# Pairing a minibinder with the edge of a universal stress protein

How does a small protein hold on to an exposed β-strand? Backbone hydrogen bonds can line two strands up, but they say little about which partner belongs there. The side chains must also suit the surroundings, which on this universal stress protein mix greasy patches with charged groups.

Target sequence: MYEDILVPTDGSRGTMQAIEHALELAGANSTVHVLSVVDQRIYLAAGGDQQDAVIQSLRDDAIDAVEKCADECEGACDTTTAIREGVPHRVILEYADEHDIDVVVMGTHGRTGRDKLASLGSVTERVVENAHRPVLVVHIDE

Starting binder, 79 residues: QEPNNLILYDNEDGVTGVLPLNATDKQVRRMFEIMRAIFKGDRDRWENLLLQAREYERDPAYRDIARRLAALVREALAQ

Backbone model:
Amino acid sequence: MYEDILVPTDGSRGTMQAIEHALELAGANSTVHVLSVVDQRIYLAAGGDQQDAVIQSLRDDAIDAVEKCADECEGACDTTTAIREGVPHRVILEYADEHDIDVVVMGTHGRTGRDKLASLGSVTERVVENAHRPVLVVHIDE
Amino acid sequence: QEPNNLILYDNEDGVTGVLPLNATDKQVRRMFEIMRAIFKGDRDRWENLLLQAREYERDPAYRDIARRLAALVREALAQ
């Protein structure tokens, strides 16, 4: 069975639990797509001259996140990594359509420590609300 | 615009399955296969899933997808 499994990642513990589930679902011909999204809402809020520095910092974090997840997948299944910029839930859904993803695997909570900065719902909640493809949501122990 | 998704909870492993209402037969079967891999023959988890599908059947908006999923779950329970 051919399976393309999308795991959006921010490098958090919740993401690692999602990867663990994705690897359990993966068969011999499965590909796990590790996608990190540079959230444009964060760097746009920085404003002015600081945006370029914030963008670079976020891209560095995204690189670290996908590398961490790819290392976890190494030897278990075919893995591809991607880094995109934009509004996270939109980018995730667009990526899923672009690559004909069979299932999206995500956590139930966003990044720990970002609750104080976000007035919006979690990325997971928005993906679930707008999904046109199956989604497996992993509940994260806090 | 409201999303039209069927949401299936599993209390044991802390996972939730989400299916769009217009899911294809392939997508419904894929979610079922995922749940089978997680449930590993646990009848209580299958019975809970069936109860959820039966509750969804009461709402005309969900009836078709809920019936398709329930049929697969009943098959699993029969084994």
């Amino acid at each position: 069975m051919y399976e393309d499994i999308l795991v959006p990642t921010d490098g958090s513990r919740g993401t690692m639990q999602a990867i663990e589930h994705a690897l359990e679902l993966a068969g011999a011909n499965s590909t796990v797509h590790v996608l990190s999204v540079v959230d444009q809402r964060i760097y746009l809020a920085a404003g002015g001259d600081q945006q370029d520095a914030v963008i670079q910092s976020l891209r560095d974090d995204a690189i670290d996140a996908v590398e961490k997840c790819a290392d976890e997948c190494e030897g278990a299944c075919d893995t591809t990594t991607a880094i995109r910029e934009g509004v996270p839930h939109r980018v995730i859904l667009e990526y899923a359509d672009e690559h004909d993803i069979d299932v999206v695997v995500m956590g139930t909570h966003g990044r720990t420590g970002r609750d104080k900065l976000a007035s919006l719902g979690s990325v997971t909640e928005r993906v679930v609300e707008n999904a046109h493809r199956p989604v497996l949501v992993v509940h994260i122990d806090e | 615009q409201e999303p039209n998704n069927l949401i299936l909870y599993d209390n044991e492993d802390g996972v939730t399955g989400v299916l769009p209402l217009n899911a294809t037969d392939k997508q419904v079967r894929r979610m079922f296969e995922i749940m089978r891999a997680i449930f590993k023959g646990d009848r209580d988890r299958w019975e809970n899933l069936l109860l959820q599908a039966r509750e969804y059947e009461r709402d005309p908006a969900y009836r078709d997808i809920a019936r398709r999923l329930a049929a697969l779950v009943r098959e699993a329970l029969a084994q």

The binder's second strand pairs with target V135, V137 and H139, while its first helix lies against target L25, V103 and L136. All structures and binding effects here are computed, and none is measured. Each step mutates the parent sequence, meaning the best design so far. Mutations are always in the binder.

## Step 1: E2F, N5K, A61R

Q: Binder E2, in the opening loop, and A61, in the third helix, have no steady target contact. N5, on the first strand, hydrogen-bonds to the backbone of target V128. What happens when all three change?

A: Computed binding goes up, and this becomes the parent sequence. F2 packs against target L117, L120, E125, V128 and E129. K5 keeps the backbone bond, adds one to target A131 and lies along E129, while R61 stays uninvolved. Burying the phenyl ring plausibly helps, though no mutation is isolated.

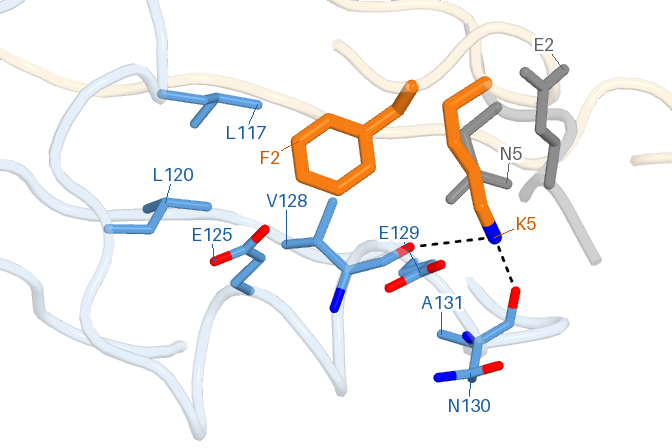
N5K and E2F beside target L117, L120, V128, E129 and A131, with old side chains gray, new ones orange and target residues blue. Throughout, dashed lines are the polar contacts of just the one model drawn; only those that persist from model to model count as bonds in the text.

## Step 2: N4D, V18A

Q: Binder N4 grazes target E129, and V18, on the pairing strand, packs against target V128 and V135. How do aspartate and alanine fare?

A: The design is predicted to bind worse. A18 keeps its backbone bond but loses the packing, and D4 puts acid near acid. Either could be responsible.

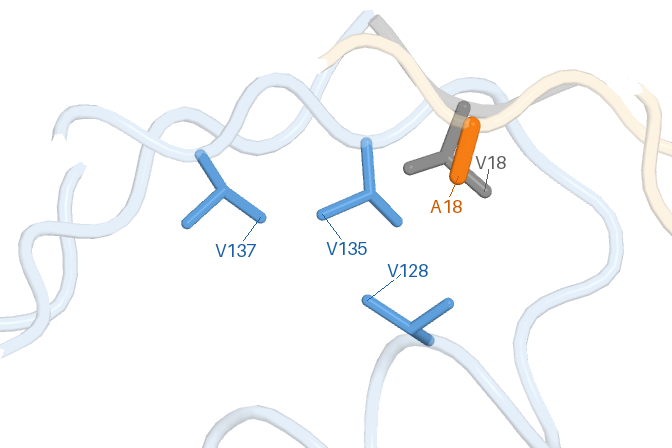
V18A with target V128, V135 and V137.

## Step 3: F2M, I7V, V15Q

Q: Binder F2 covers the patch around target L117, I7 also touches L117, and V15 rests on target H21, L136 and V138. Can these substitutes do the same work?

A: A much weaker binder is expected. M2 reaches only target V128 and E129, V7 loses contact, and Q15 trades its packing for a hydrogen bond to H21. Bonds to target H139 also vanish, suggesting that lost hydrophobic support loosens the strand pairing.

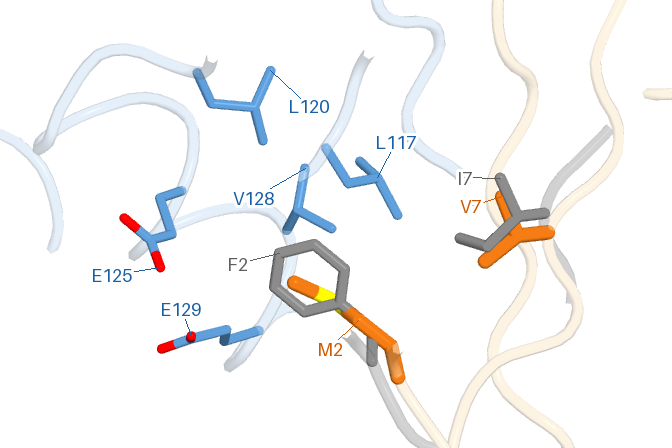
F2M and I7V near target L117, L120, V128 and E129.

## Step 4: K5M, R30E, A37E

Q: Binder K5 bonds to the target backbone. In the first helix, R30 forms a salt bridge with target E3, and A37 skims target L25. What follows from this shift toward negative charge?

A: By the model, the design is far less likely to bind. No reliable pose emerges, so contacts cannot explain it. Repulsion between binder E30 and target E3 is one possibility.

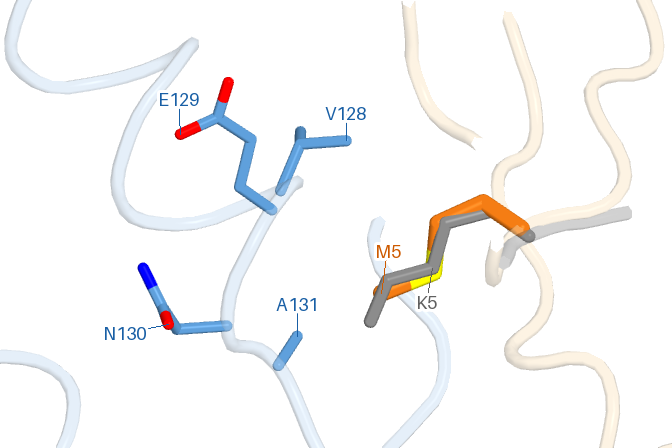
K5M near target V128, E129, N130 and A131.

## Step 5: F2W, K5F

Q: Binder F2 and K5 both lie against target E129. What do larger, aromatic replacements do?

A: Computed binding falls sharply. W2 touches the same residues as F2, while F5 packs on target V128 and E129 without lysine's hydrogen bonds. The rings may be too bulky here.

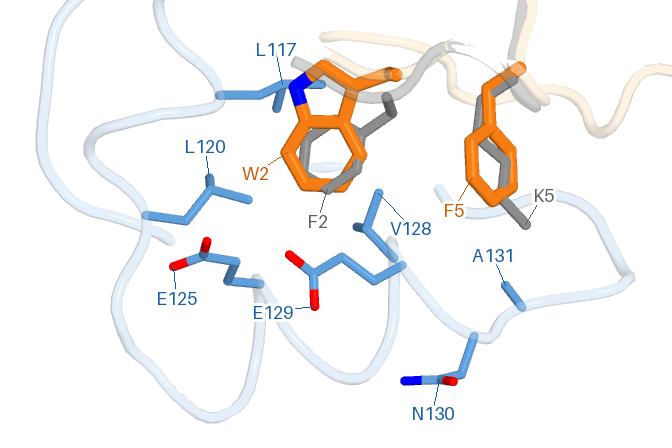
F2W and K5F with target L117, L120, V128, E129 and A131.

## Step 6: F2M, I34L

Q: Binder F2 spans target L117 to E129, and I34, in the first helix, packs on target L25, V103 and L136. Are other hydrophobic residues equivalent?

A: This variant is predicted to bind much worse. M2 again misses target L117, L120 and E125, and L34 lets go of L136. Both large losses involving F2M point toward the ring, although each includes other mutations.

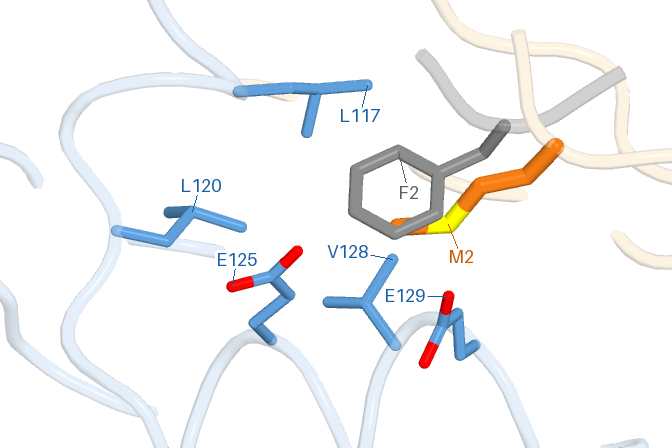
F2M with target L117, L120, E125, V128 and E129.

## Step 7: F2W

Q: What if only binder F2, on its patch around target L117 and V128, becomes tryptophan?

A: The model makes it less likely to bind. W2 retains most contacts but loses target E125, so phenylalanine's shape seems to fit better. The drop is smaller than in step 5, suggesting that K5F added harm there.

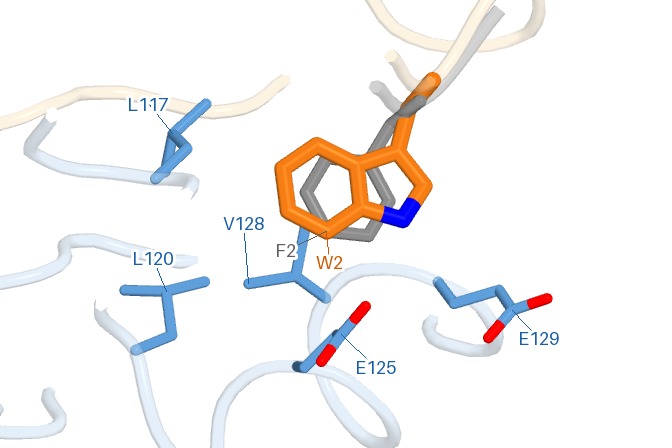
F2W with target L117, L120, E125, V128 and E129.

## Step 8: K5V

Q: Binder K5 bonds to the backbone of target V128 and A131 and packs on E129. What does a short, nonpolar valine do?

A: Computed binding stays about level, and the parent sequence is kept. V5 only brushes target V128 and A131, so lysine's contacts appear dispensable.

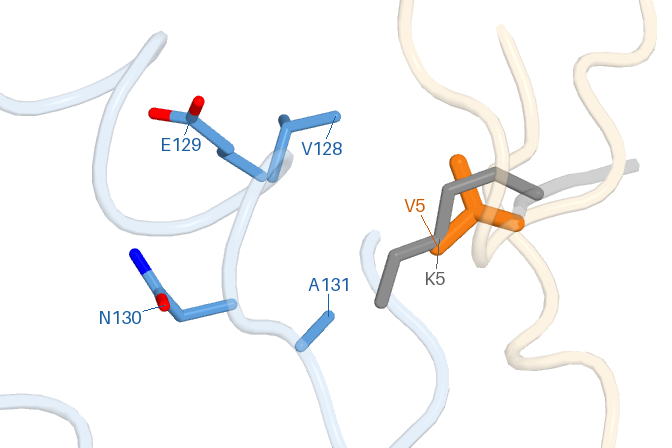
K5V near target V128, E129 and A131.

## Step 9: L19F

Q: Binder L19, on the pairing strand, sits on target P134. Does a ring change matters?

A: It is predicted to bind about as well, and is not retained. F19 sits on the same proline, apparently doing leucine's job.

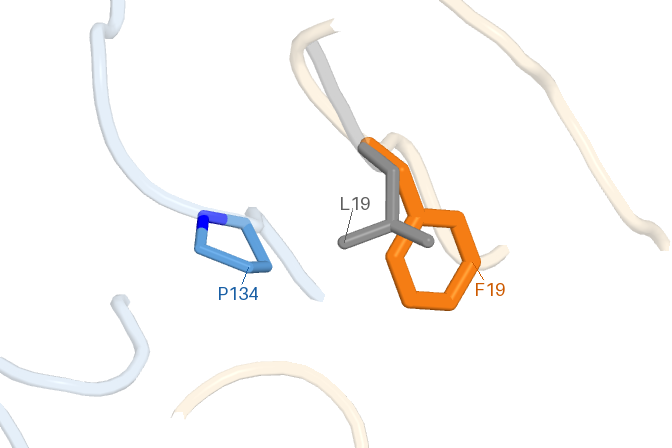
L19F against target P134.

## Step 10: K5Y

Q: Tyrosine can both pack and hydrogen-bond. How does it fare in place of binder K5, beside target V128, E129 and A131?

A: The result is expected to be a far weaker binder. Y5 bonds to target H132 and the backbone of V128 and E129, yet binder P20 loses its packing on H132. Since valine is tolerated, ring bulk is a likelier cause than lost charge.

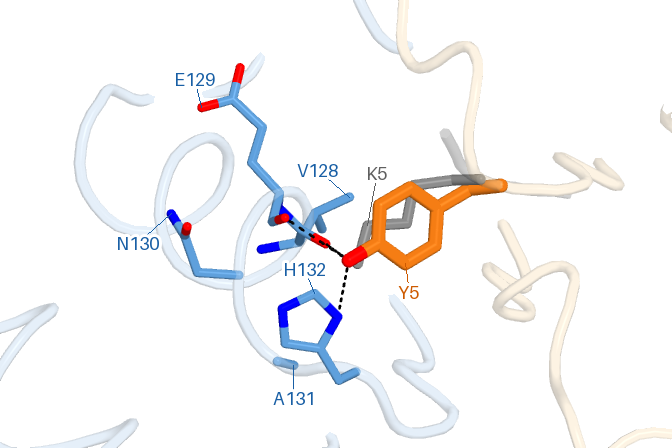
K5Y with target V128, E129, A131 and H132.

## Step 11: G17F

Q: Binder G17, in the middle of the pairing strand, hardly meets target V135 and L136. What happens with a large side chain?

A: The design is more likely to bind, by the model, and becomes the parent sequence. F17 packs on target L136. It probably covers hydrophobic surface that glycine leaves open, and phenylalanine also suits strand geometry better.

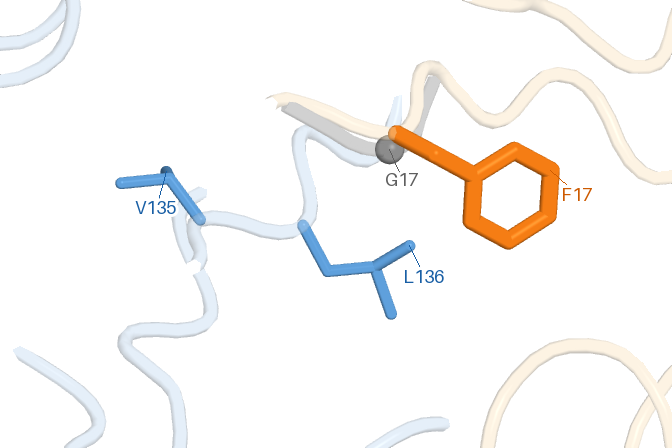
G17F beside target V135 and L136.

## Step 12: T16D, R30I

Q: Binder T16 pairs with the backbone of target V137 and bonds to H139. R30 bridges to target E3 and packs on D102. What do aspartate and isoleucine bring?

A: Computed binding rises, and both mutations join the parent sequence. D16 keeps those bonds, adds one to the backbone of target G113, and packs on T112, L117 and H139. I30 gives up the salt bridge but packs on target Y2 and D102. Polar anchoring, new packing or both may explain the gain.

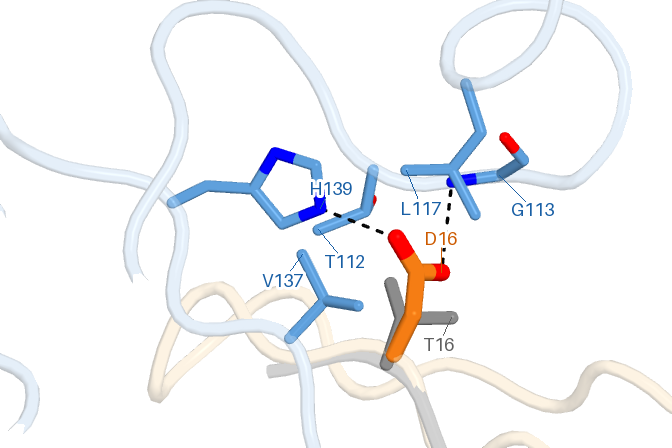
T16D with target T112, G113, L117, V137 and H139.

## Step 13: I38V

Q: Binder I38, in the first helix, touches target L136. Does one methyl group matter?

A: Predicted binding hardly moves, so the parent sequence stands. V38 has no steady contact, suggesting that this position is peripheral.

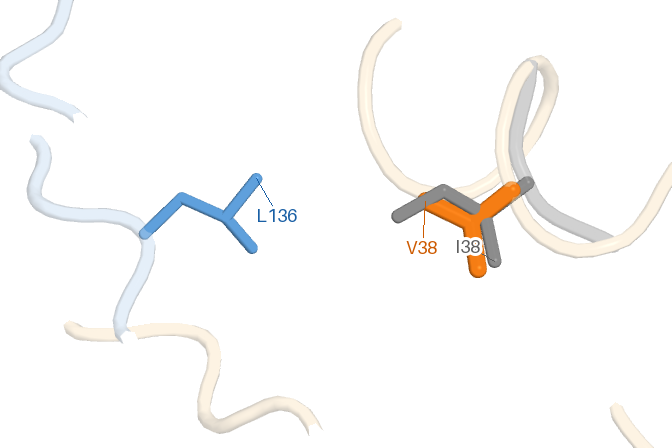
I38V near target L136.

## Step 14: E33H, I34V

Q: Binder E33 packs on target Y2, and I34 on Y2, L25, V103 and L136. How do histidine and valine compare?

A: The variant is expected to be about as strong a binder, and is not adopted. H33 still meets target Y2. V34 loses V103 but, unlike leucine, keeps L136, which may matter more.

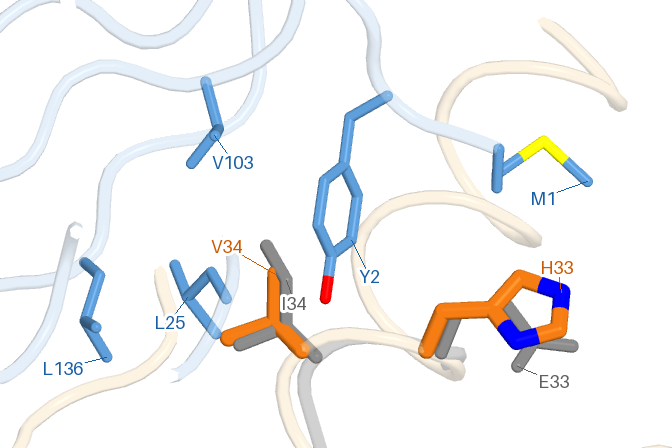
I34V and E33H with target Y2, L25, V103 and L136.

## Step 15: K26R, I34V

Q: Binder K26, in the first helix, only just reaches target D102. What does arginine do there, with I34 again shortened over target L25, V103 and L136?

A: Computed binding is essentially unchanged, and the parent sequence stays. R26 forms a salt bridge with target D102, and V34 again loses V103. Water may compete with that bridge, limiting its value.

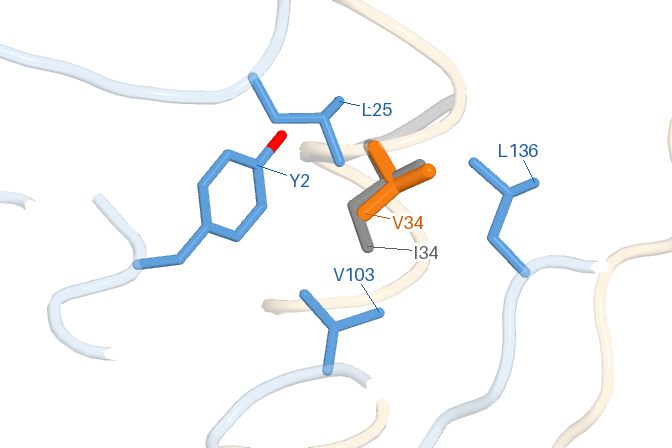
I34V with target Y2, L25, V103 and L136.

## Step 16: K26L, A37K

Q: Binder K26 has little contact with target D102, and A37 little with target Y2 and L25. What if the lysine changes places?

A: The design is about as likely to bind, by the model, and neither mutation is kept. L26 grazes target M1, and K37 packs on L25. Both positions seem to be at the tolerant rim.

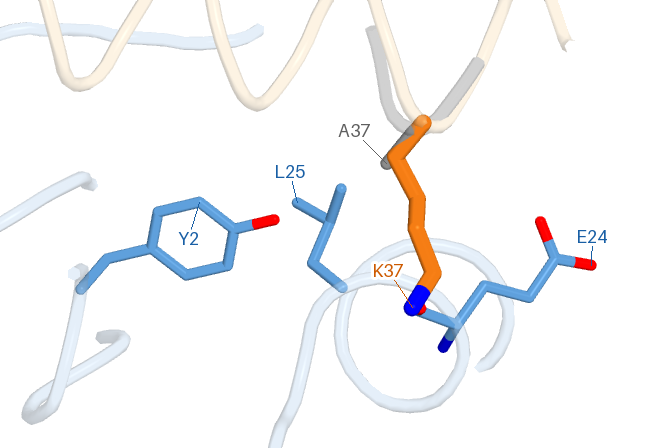
A37K near target Y2, E24 and L25.

## Step 17: Q1W, D13T, P20L

Q: Binder loop residues Q1 and D13 lightly touch target R114 and H21, respectively. P20, ending the pairing strand, packs on target H132 and R133. What comes of replacing all three?

A: Predicted binding is much worse. W1 and T13 make no steady contact, and L20 keeps only target H132. Losing proline's rigidity may matter, but the contacts alone do not explain so large a drop.

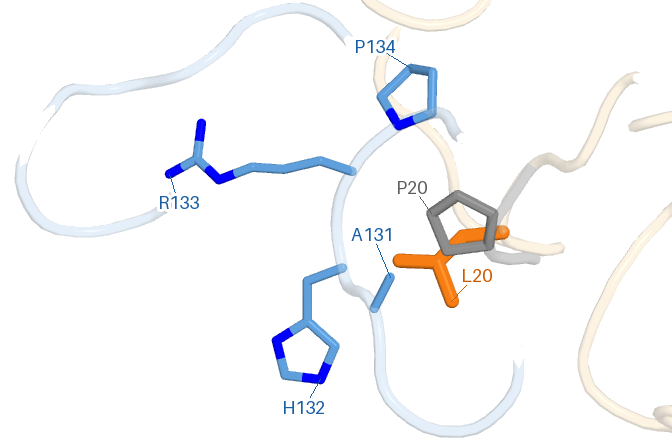
P20L with target A131, H132, R133 and P134.

## The best design

The parent sequence from step 12 carries E2F, N5K, T16D, G17F, R30I and A61R. It has a confidently modelled interface and is predicted to bind far better than the start.

Final sequence: QFPNKLILYDNEDGVDFVLPLNATDKQVRIMFEIMRAIFKGDRDRWENLLLQAREYERDPRYRDIARRLAALVREALAQ

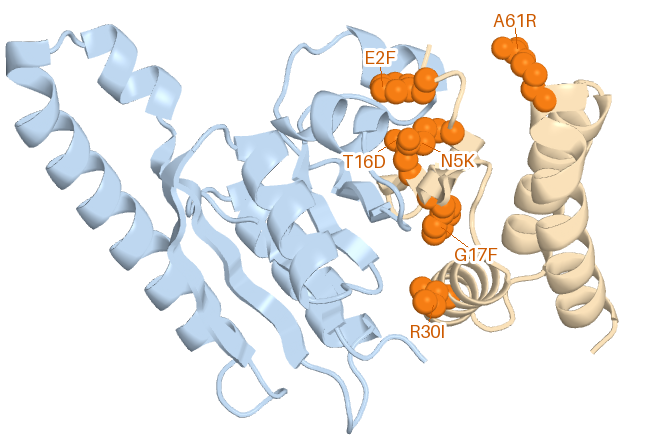
The final complex, with the target pale blue, the binder pale orange and side chains that differ from the start as orange spheres.

## What this target wants

The predictions favor a strand paired with target V135, V137 and H139, supported by well-fitted hydrophobic side chains. Binder F2 covers the patch around target L117 and V128, and F17 covers L136. Both positions are supported by single mutations. Evidence from combined mutations favors keeping binder I7, V15, V18 and P20, using isoleucine or valine at 34, and taking D16 together with I30.

Binder position 5 accepts lysine or valine, and 19 accepts leucine or phenylalanine. Positions 26, 33 and 38 tolerate the changes tried, as 37 does lysine. The predictions argue against rings at 5, tryptophan or methionine at 2 and, less certainly, adding acids to the first helix. Extra hydrogen bonds or salt bridges do not by themselves ensure better computed binding.